The target is the Excinuclease ABC C subunit domain protein from Cyanobacteriota.

Target sequence: MPTNDSDLQIQARRILDAIAFIPFEQCQPLTRGFETIPARPGIYAIRHRTDGLLYIGKTKSLRGRFSGGHKAFLWAWLDKYSAEDIRIAVQTISHWQNPALLLELEAIILRATEPPYNVQIPTEM

Starting nanobody sequence: QLQLVESGGGLVQAGGSMRLSCAASRNSGATPDGWHRQAPGKQRELVAKIIGEFALYADSVKGRFTISRDNTKNTVYLQMNSLKVEDTAVYYCAAKVKRRAGNYWGQGTQVTVSS

Structure prediction before any mutation:
Amino acid sequence: MPTNDSDLQIQARRILDAIAFIPFEQCQPLTRGFETIPARPGIYAIRHRTDGLLYIGKTKSLRGRFSGGHKAFLWAWLDKYSAEDIRIAVQTISHWQNPALLLELEAIILRATEPPYNVQIPTEM
Amino acid sequence: QLQLVESGGGLVQAGGSMRLSCAASRNSGATPDGWHRQAPGKQRELVAKIIGEFALYADSVKGRFTISRDNTKNTVYLQMNSLKVEDTAVYYCAAKVKRRAGNYWGQGTQVTVSS
């Protein structure tokens, strides 16, 4: 049997376990400085207590991504979510040794989860 | 209007099996993807969720319950084997709607496991 698809599914599952499937209470609350989030490359999820996964992204610096604000927080505010019901889960990825592999893993995860805030908003004007 | 049609449930002896189904109307934009349950006096808890090809189970049901999905019927199934009295609860189908956060819930179906 081909092992490449199995290996991708195993890796995708490990990422999902870390950012999408862990209990909400184990996710990082919104805090002022995000000091507990490492300043390292990784993939992350923005989670809602009862409405689930809102957004998945990747970044070269997890802490840096959140320190200047994130557009998904604006969308959550517009949807009337309370900040106390929003948390962040992260998975560091120290070396993306194969950029094509990273893109493929991200694609698998996004196609499977389809987070509502990842939908591209058309530009009209 | 979004409609989730749940079927299955009822009374079963411990050790028995039962299968729940949950379908969404065609062109509803809803995708049933999971099951939660709520026992009397407890909070609603996740039982099983299917996301793409990935299944997630509560520890208490792992190895006994199987979630599956038929995309052509927009239907999710929960096969429950080796049922225990502790599995007694109202089981709720959960569905997601494209571009919207949150779950859309079925009306719930009672599962009662007697000893």

All structures and binding effects here are model predictions, and experiments might show something different.

## Mutant 1

Problem: How does the binder respond to F54->K/K96->H, in CDR2 and CDR3 respectively?

Solution: Predicted binding is reduced. In the starting design, binder F54 lies against target Q9, A12, R13, L16, I108 and A112, while binder K96 hydrogen-bonds to the target T113 backbone. The mutant cannot be placed reliably. A charge probably suits that largely nonpolar helical patch poorly, though either substitution could be responsible. The starting design remains the running best.

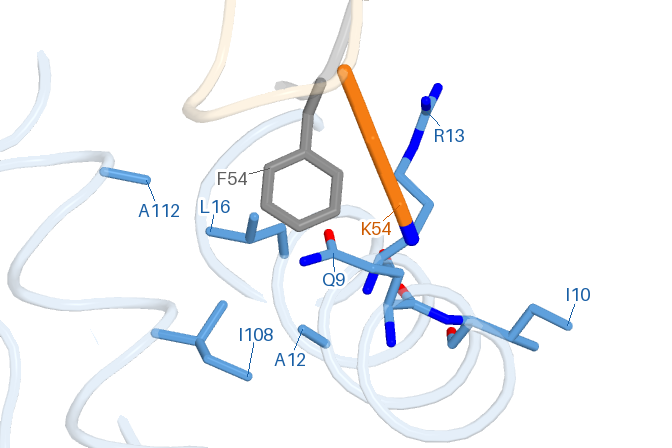
F54->K laid onto the earlier design's pose, with the old side chain gray, the new one orange and target residues, including R13, L16 and I108, blue. In every panel, a dashed line is a polar contact in that particular model; a bond that most other predictions lack is treated as absent in the text.

## Mutant 2

Problem: What does A101->P do in the binder's CDR3?

Solution: It brings a predicted gain. Alanine only grazes target D51, L54, Y81 and P116, whereas proline nestles against target L54, Y81, P116 and Y117. Its compact ring probably complements these ring-rich surroundings and may stiffen the loop. Binder F54 loses contact with target A12, but A101->P is carried forward.

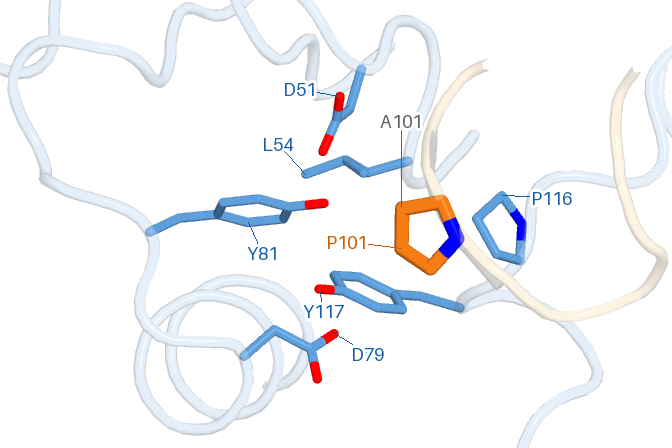
A101->P beside target L54, Y81, P116 and Y117.

## Mutant 3

Problem: How does K96->R/R99->Y, also in CDR3, compare with the running best?

Solution: Predicted binding is essentially unchanged. Binder K96 and R99 hydrogen-bond to the backbones of target T113 and V119, respectively, and their replacements only skim the surface. Binder F54 regains target A12. Either that compensates or the two bonds contribute little here. Neither substitution is kept.

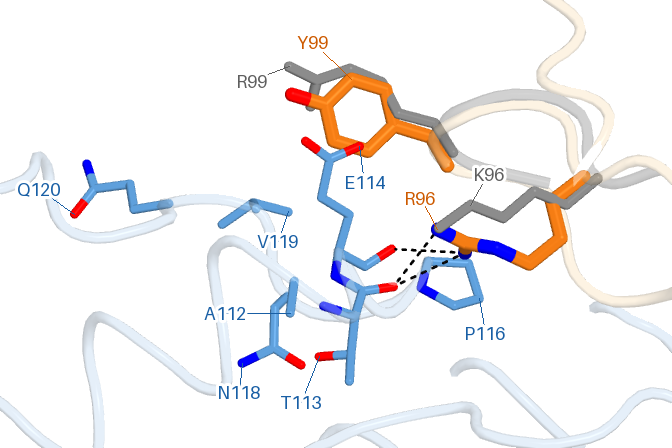
K96->R/R99->Y near target T113, E114, P116 and V119.

## Mutant 4

Problem: What follows from T31->I/I51->L, in the binder's CDR1 and CDR2?

Solution: The pair comes out ahead in the prediction. Binder position 31 has no stable target contact before or after. At binder position 51, leucine keeps isoleucine's contact with target F21 but gives up target A112 and T113, while binder F54 adds target A12 and F21. Moving the side-chain branch away from the backbone may let the nearby ring settle better, although the effects of the two substitutions cannot be separated. Both join the running best.

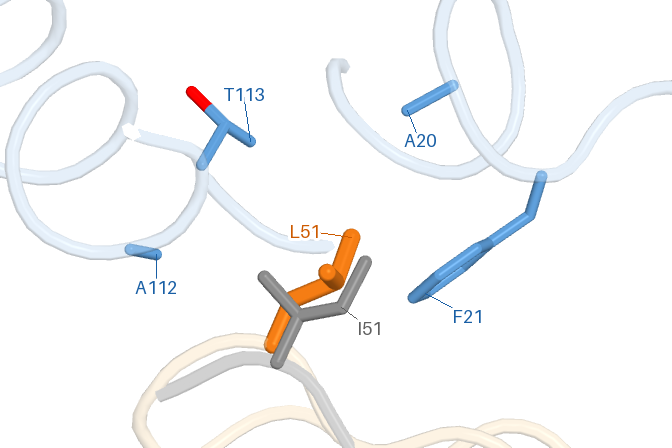
I51->L with target A20, F21, A112 and T113.

## Mutant 5

Problem: What is the effect of L56->F, which adds an aromatic ring to CDR2?

Solution: It is predicted to be tolerated, with no clear gain. Either side chain rests on target F21, suggesting that leucine already supplies enough nonpolar surface. Binder L51 picks up target A112 as binder F54 loses target F21, possibly an even trade. The running best keeps L56.

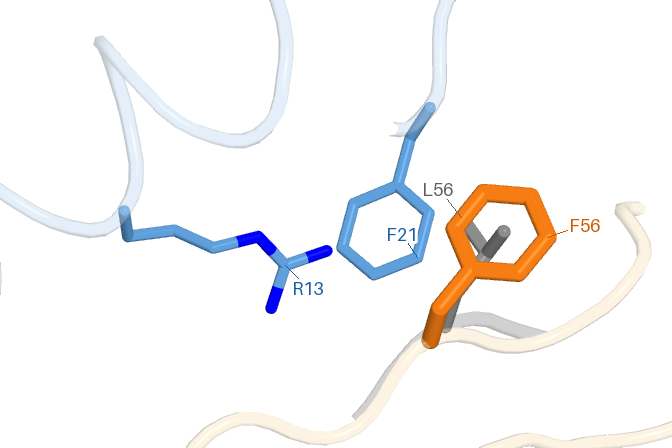
L56->F next to target R13 and F21.

## Mutant 6

Problem: How does the binder fare with F54->W/G102->A, spanning CDR2 and CDR3?

Solution: It finishes about level in the prediction. Tryptophan covers phenylalanine's patch except for target F21, so a larger aromatic ring seems to fit. Binder position 102 swaps a main-chain hydrogen bond with target D51 for one to target Y81.

Other contacts shuffle too. Binder L46 meets target F21 as binder L51 leaves it for target L16, binder K96 moves its bond from the target T113 backbone to that of D51, and binder P101 loses target L54. The mutant is set aside.

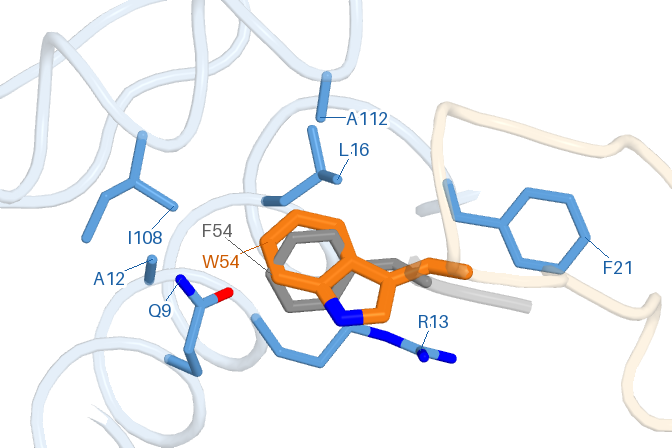
F54->W among target Q9, R13, L16, F21 and I108.

## Mutant 7

Problem: Where does the CDR3 pair R99->I/P101->W stand against the running best?

Solution: It shows a large predicted loss. Binder R99 leans on target Q120 in the running best, while isoleucine finds no lasting partner. Proline's fit against target L54, Y81, P116 and Y117 gives way to glancing tryptophan contacts with target D51, D79 and Y81. Tryptophan may be too bulky for the site, though losing arginine could also matter. Both substitutions are dropped.

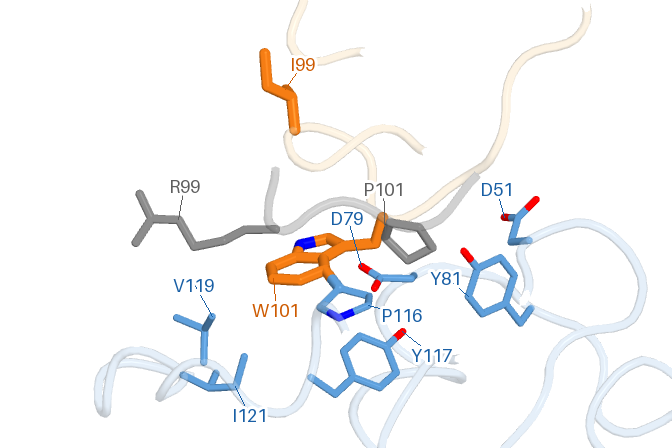
R99->I/P101->W near target D51, Y81, P116 and V119.

## Mutant 8

Problem: What happens when K96->W/R100->I makes two charged CDR3 residues nonpolar?

Solution: The mutant underperforms in silico. Binder W96 lies against target E114 without lysine's hydrogen bond to the target T113 backbone. Binder position 100 just brushes target P116 either way. The missing bond, or less positive charge near the target's acidic E114, could explain the loss. The running best stands.

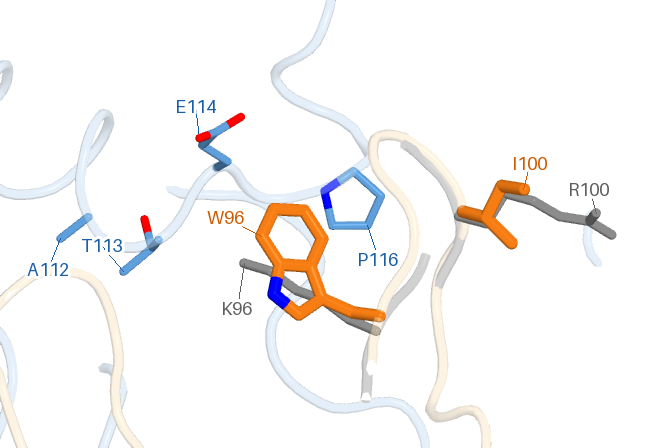
K96->W/R100->I beside target T113, E114 and P116.

## Mutant 9

Problem: What comes of removing a negative charge from CDR2 with E53->A?

Solution: Predicted binding stays about the same. Both glutamate and alanine make only marginal contact with target Q9, so this acidic side chain appears dispensable. Binder F54 loses target F21 at no evident cost. The substitution is not adopted.

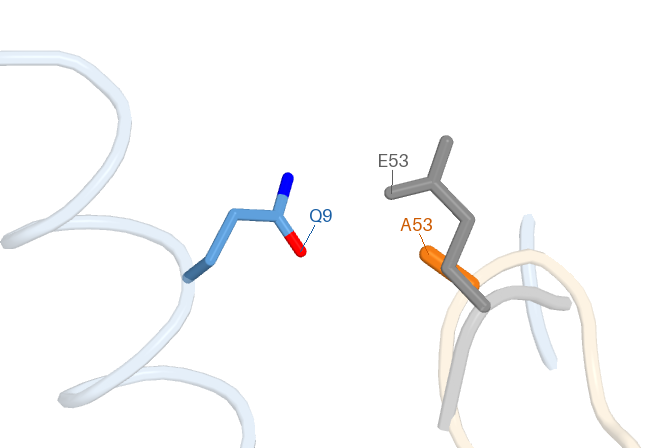
E53->A alongside target Q9.

## Mutant 10

Problem: How does P32->V/K96->R, in CDR1 and CDR3, affect the binder?

Solution: It is predicted to be advantageous. Neither residue at binder position 32 holds a target contact. Binder R96 hydrogen-bonds to the backbones of target T113 and E114, where lysine reaches only the former. Binder K49 also gains target F21, and binder R99 and N103 bond to the backbones of target V119 and T50, respectively, while binder P101 loses target L54.

Arginine's broad guanidinium group is well suited to bridging backbone carbonyls. Yet it makes no such bonds in mutant 3, so its effect probably depends on context, perhaps including binder V32. Both substitutions enter the running best.

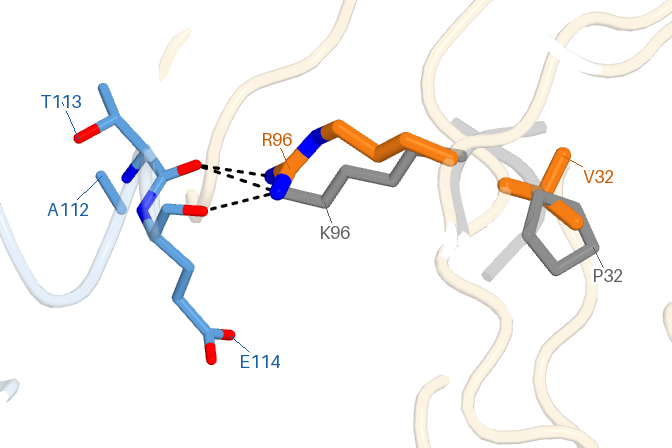
P32->V/K96->R with target A112, T113 and E114.

## Mutant 11

Problem: What is the result of F54->V alone in CDR2?

Solution: Predicted binding is sharply reduced. Binder F54 spans target Q9, A12, R13, L16, F21, I108 and A112, and with valine no dependable binding arrangement emerges. Although nonpolar, valine is presumably too small to bridge these helical residues. The running best keeps F54.

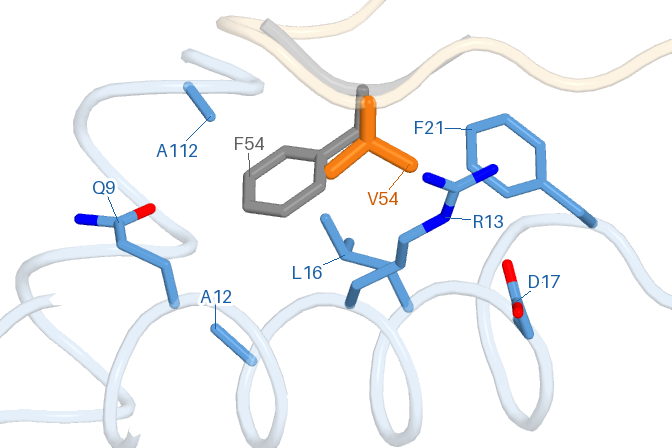
F54->V amid target A12, R13, L16, F21 and A112.

## Mutant 12

Problem: How does G52->S/P101->Y, in the binder's CDR2 and CDR3, turn out?

Solution: It comes out far behind in the prediction. Serine touches target A112 but lacks glycine's backbone-to-backbone hydrogen bond with it. Of proline's target partners Y81, P116 and Y117, tyrosine retains only P116. Binder K49 loses target F21 and binder R99 its bond to target V119, although binder L51 gains target A112 and binder E53 bonds to target Q9. Glycine and proline both shape backbones, so either loop may be distorted. The pair is discarded.

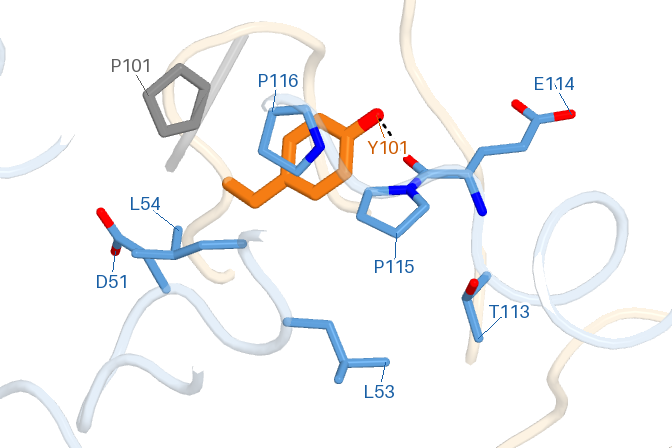
P101->Y near target D51, L54, E114 and P116.

## Mutant 13

Problem: What does L51->Y/F54->Q do by relocating an aromatic ring within CDR2?

Solution: The result is a predicted loss. Tyrosine reaches beyond target F21 to target A20, L53, A112 and T113. Glutamine hydrogen-bonds to target Q9 and R13 and lies against target R13, L16 and F21, but gives up target A12, I108 and A112. Binder G52 also loses its backbone bond to target A112. The new contacts apparently cannot replace that bond and the phenyl ring's coverage, and the running best is retained.

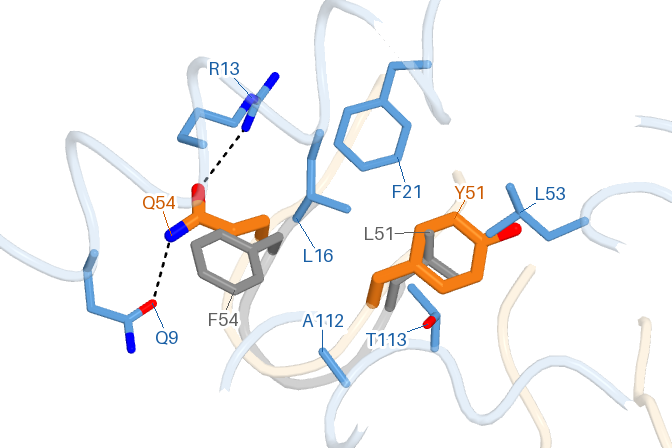
L51->Y/F54->Q with target Q9, R13, F21, L53 and A112.

## Mutant 14

Problem: How does the single CDR2 substitution L51->V compare with the running best?

Solution: It underperforms in silico. Valine touches target F21, A112 and T113, whereas leucine touches only target F21, so a wider reach need not help. Binder K49 loses target F21, which may contribute. Valine shares its contacts and its branching near the backbone with the original isoleucine, hinting that leucine's shape suits this loop better. Binder L51 stays.

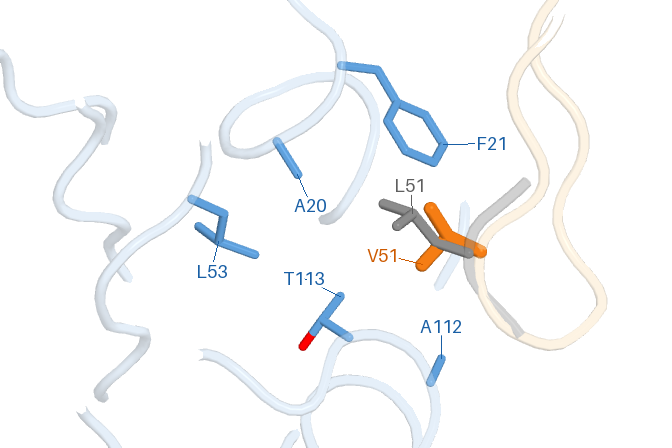
L51->V beside target F21, A112 and T113.

## Mutant 15

Problem: What happens with F54->L, which makes this CDR2 side chain aliphatic?

Solution: It is predicted to be severely damaging. Phenylalanine's broad contact around target R13, L16 and I108 is replaced by an uncertain placement of the whole binder. Together with the valine result, this suggests that hydrophobicity alone is insufficient and that the patch favors a wide, flat ring. The substitution is rejected.

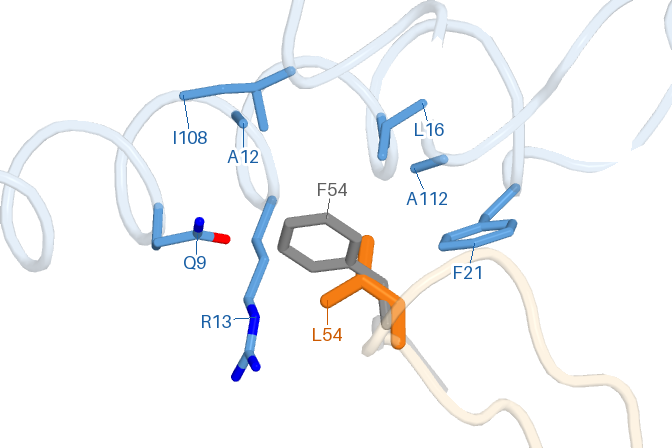
F54->L among target R13, L16, F21, I108 and A112.

## Mutant 16

Problem: How does the binder respond to G52->L/P101->A, in CDR2 and CDR3?

Solution: Predicted binding is reduced. Binder L52 rests on target R111 and A112 without glycine's backbone bond, and binder A101 keeps target Y81 but loses target P116 and Y117. Binder L51 shifts from target F21 to A112, binder F54 leaves target F21 as binder L46 meets it, and binder E53 bonds to target Q9. Mutant 2 suggests that removing proline accounts for some of the loss, but leucine's share is unknown. Neither substitution is kept.

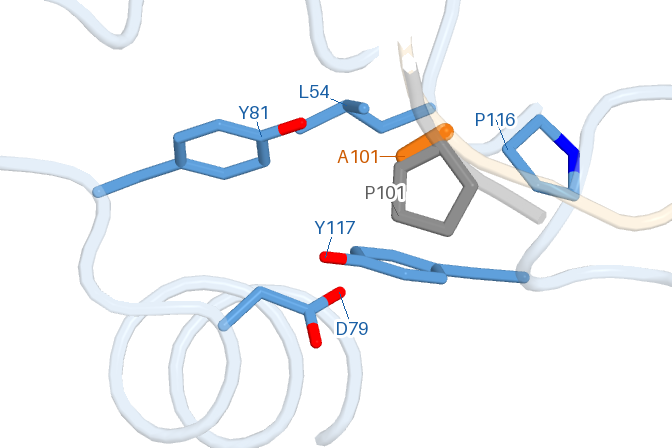
P101->A next to target Y81, P116 and Y117.

## Mutant 17

Problem: What follows from G52->L/R99->L, which puts leucine into both CDR2 and CDR3?

Solution: The predicted loss is large. In the running best, binder G52 and R99 hydrogen-bond to the backbones of target A112 and V119, respectively. The mutant has no trustworthy modelled position, so its contacts cannot explain the result. Crowding at the glycine site and removal of arginine's bonding group are both plausible causes. The running best is unchanged.

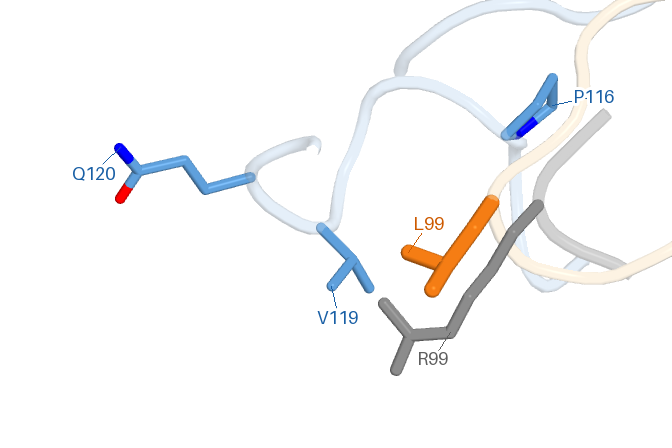
R99->L near target P116, V119 and Q120.

## What the target favors

The overall best design carries T31->I/P32->V/I51->L/K96->R/A101->P. It far outperforms the starting design in silico, and its interface is predicted with moderate confidence.

Final sequence: QLQLVESGGGLVQAGGSMRLSCAASRNSGAIVDGWHRQAPGKQRELVAKILGEFALYADSVKGRFTISRDNTKNTVYLQMNSLKVEDTAVYYCAARVKRRPGNYWGQGTQVTVSS

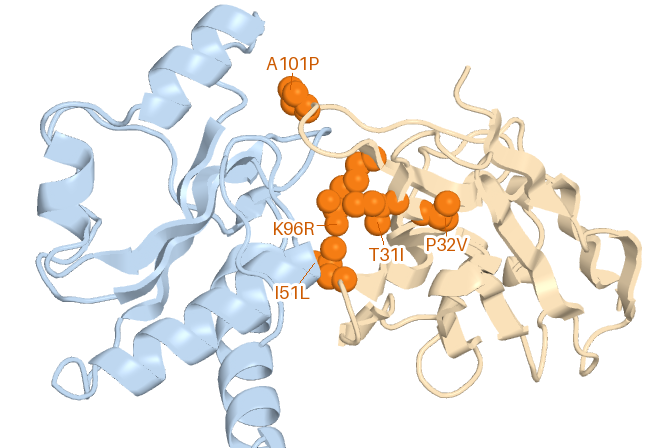
The whole final complex, with the target pale blue, the binder pale orange and side chains that differ from the start as orange spheres.

In CDR2, the predictions favor an aromatic ring at binder position 54, covering the target's helical patch around R13, L16, I108 and A112. Phenylalanine serves, and tryptophan appears tolerated. Binder K49, L51 and L56 gather on target F21, with leucine preferred to valine at 51 and either leucine or phenylalanine accepted at 56. The backbones of binder G52 and A55 bond to target A112 and R13, while the binder's E53 side chain seems optional.

In CDR3, they favor proline at binder position 101, against target Y81, P116 and Y117. Around it, binder R96, R99 and N103 offer hydrogen bonds to the target backbone, though R99 is not always needed. In CDR1, binder I31 touches target E114 in the final model, but neither it nor binder V32 is tested alone.

The predictions argue most clearly against aliphatic residues at binder position 54. With less certainty, because the evidence comes from paired substitutions, they also disfavor lysine or glutamine there, bulky aromatics at 101, histidine or tryptophan at 96, and replacing the glycine at 52.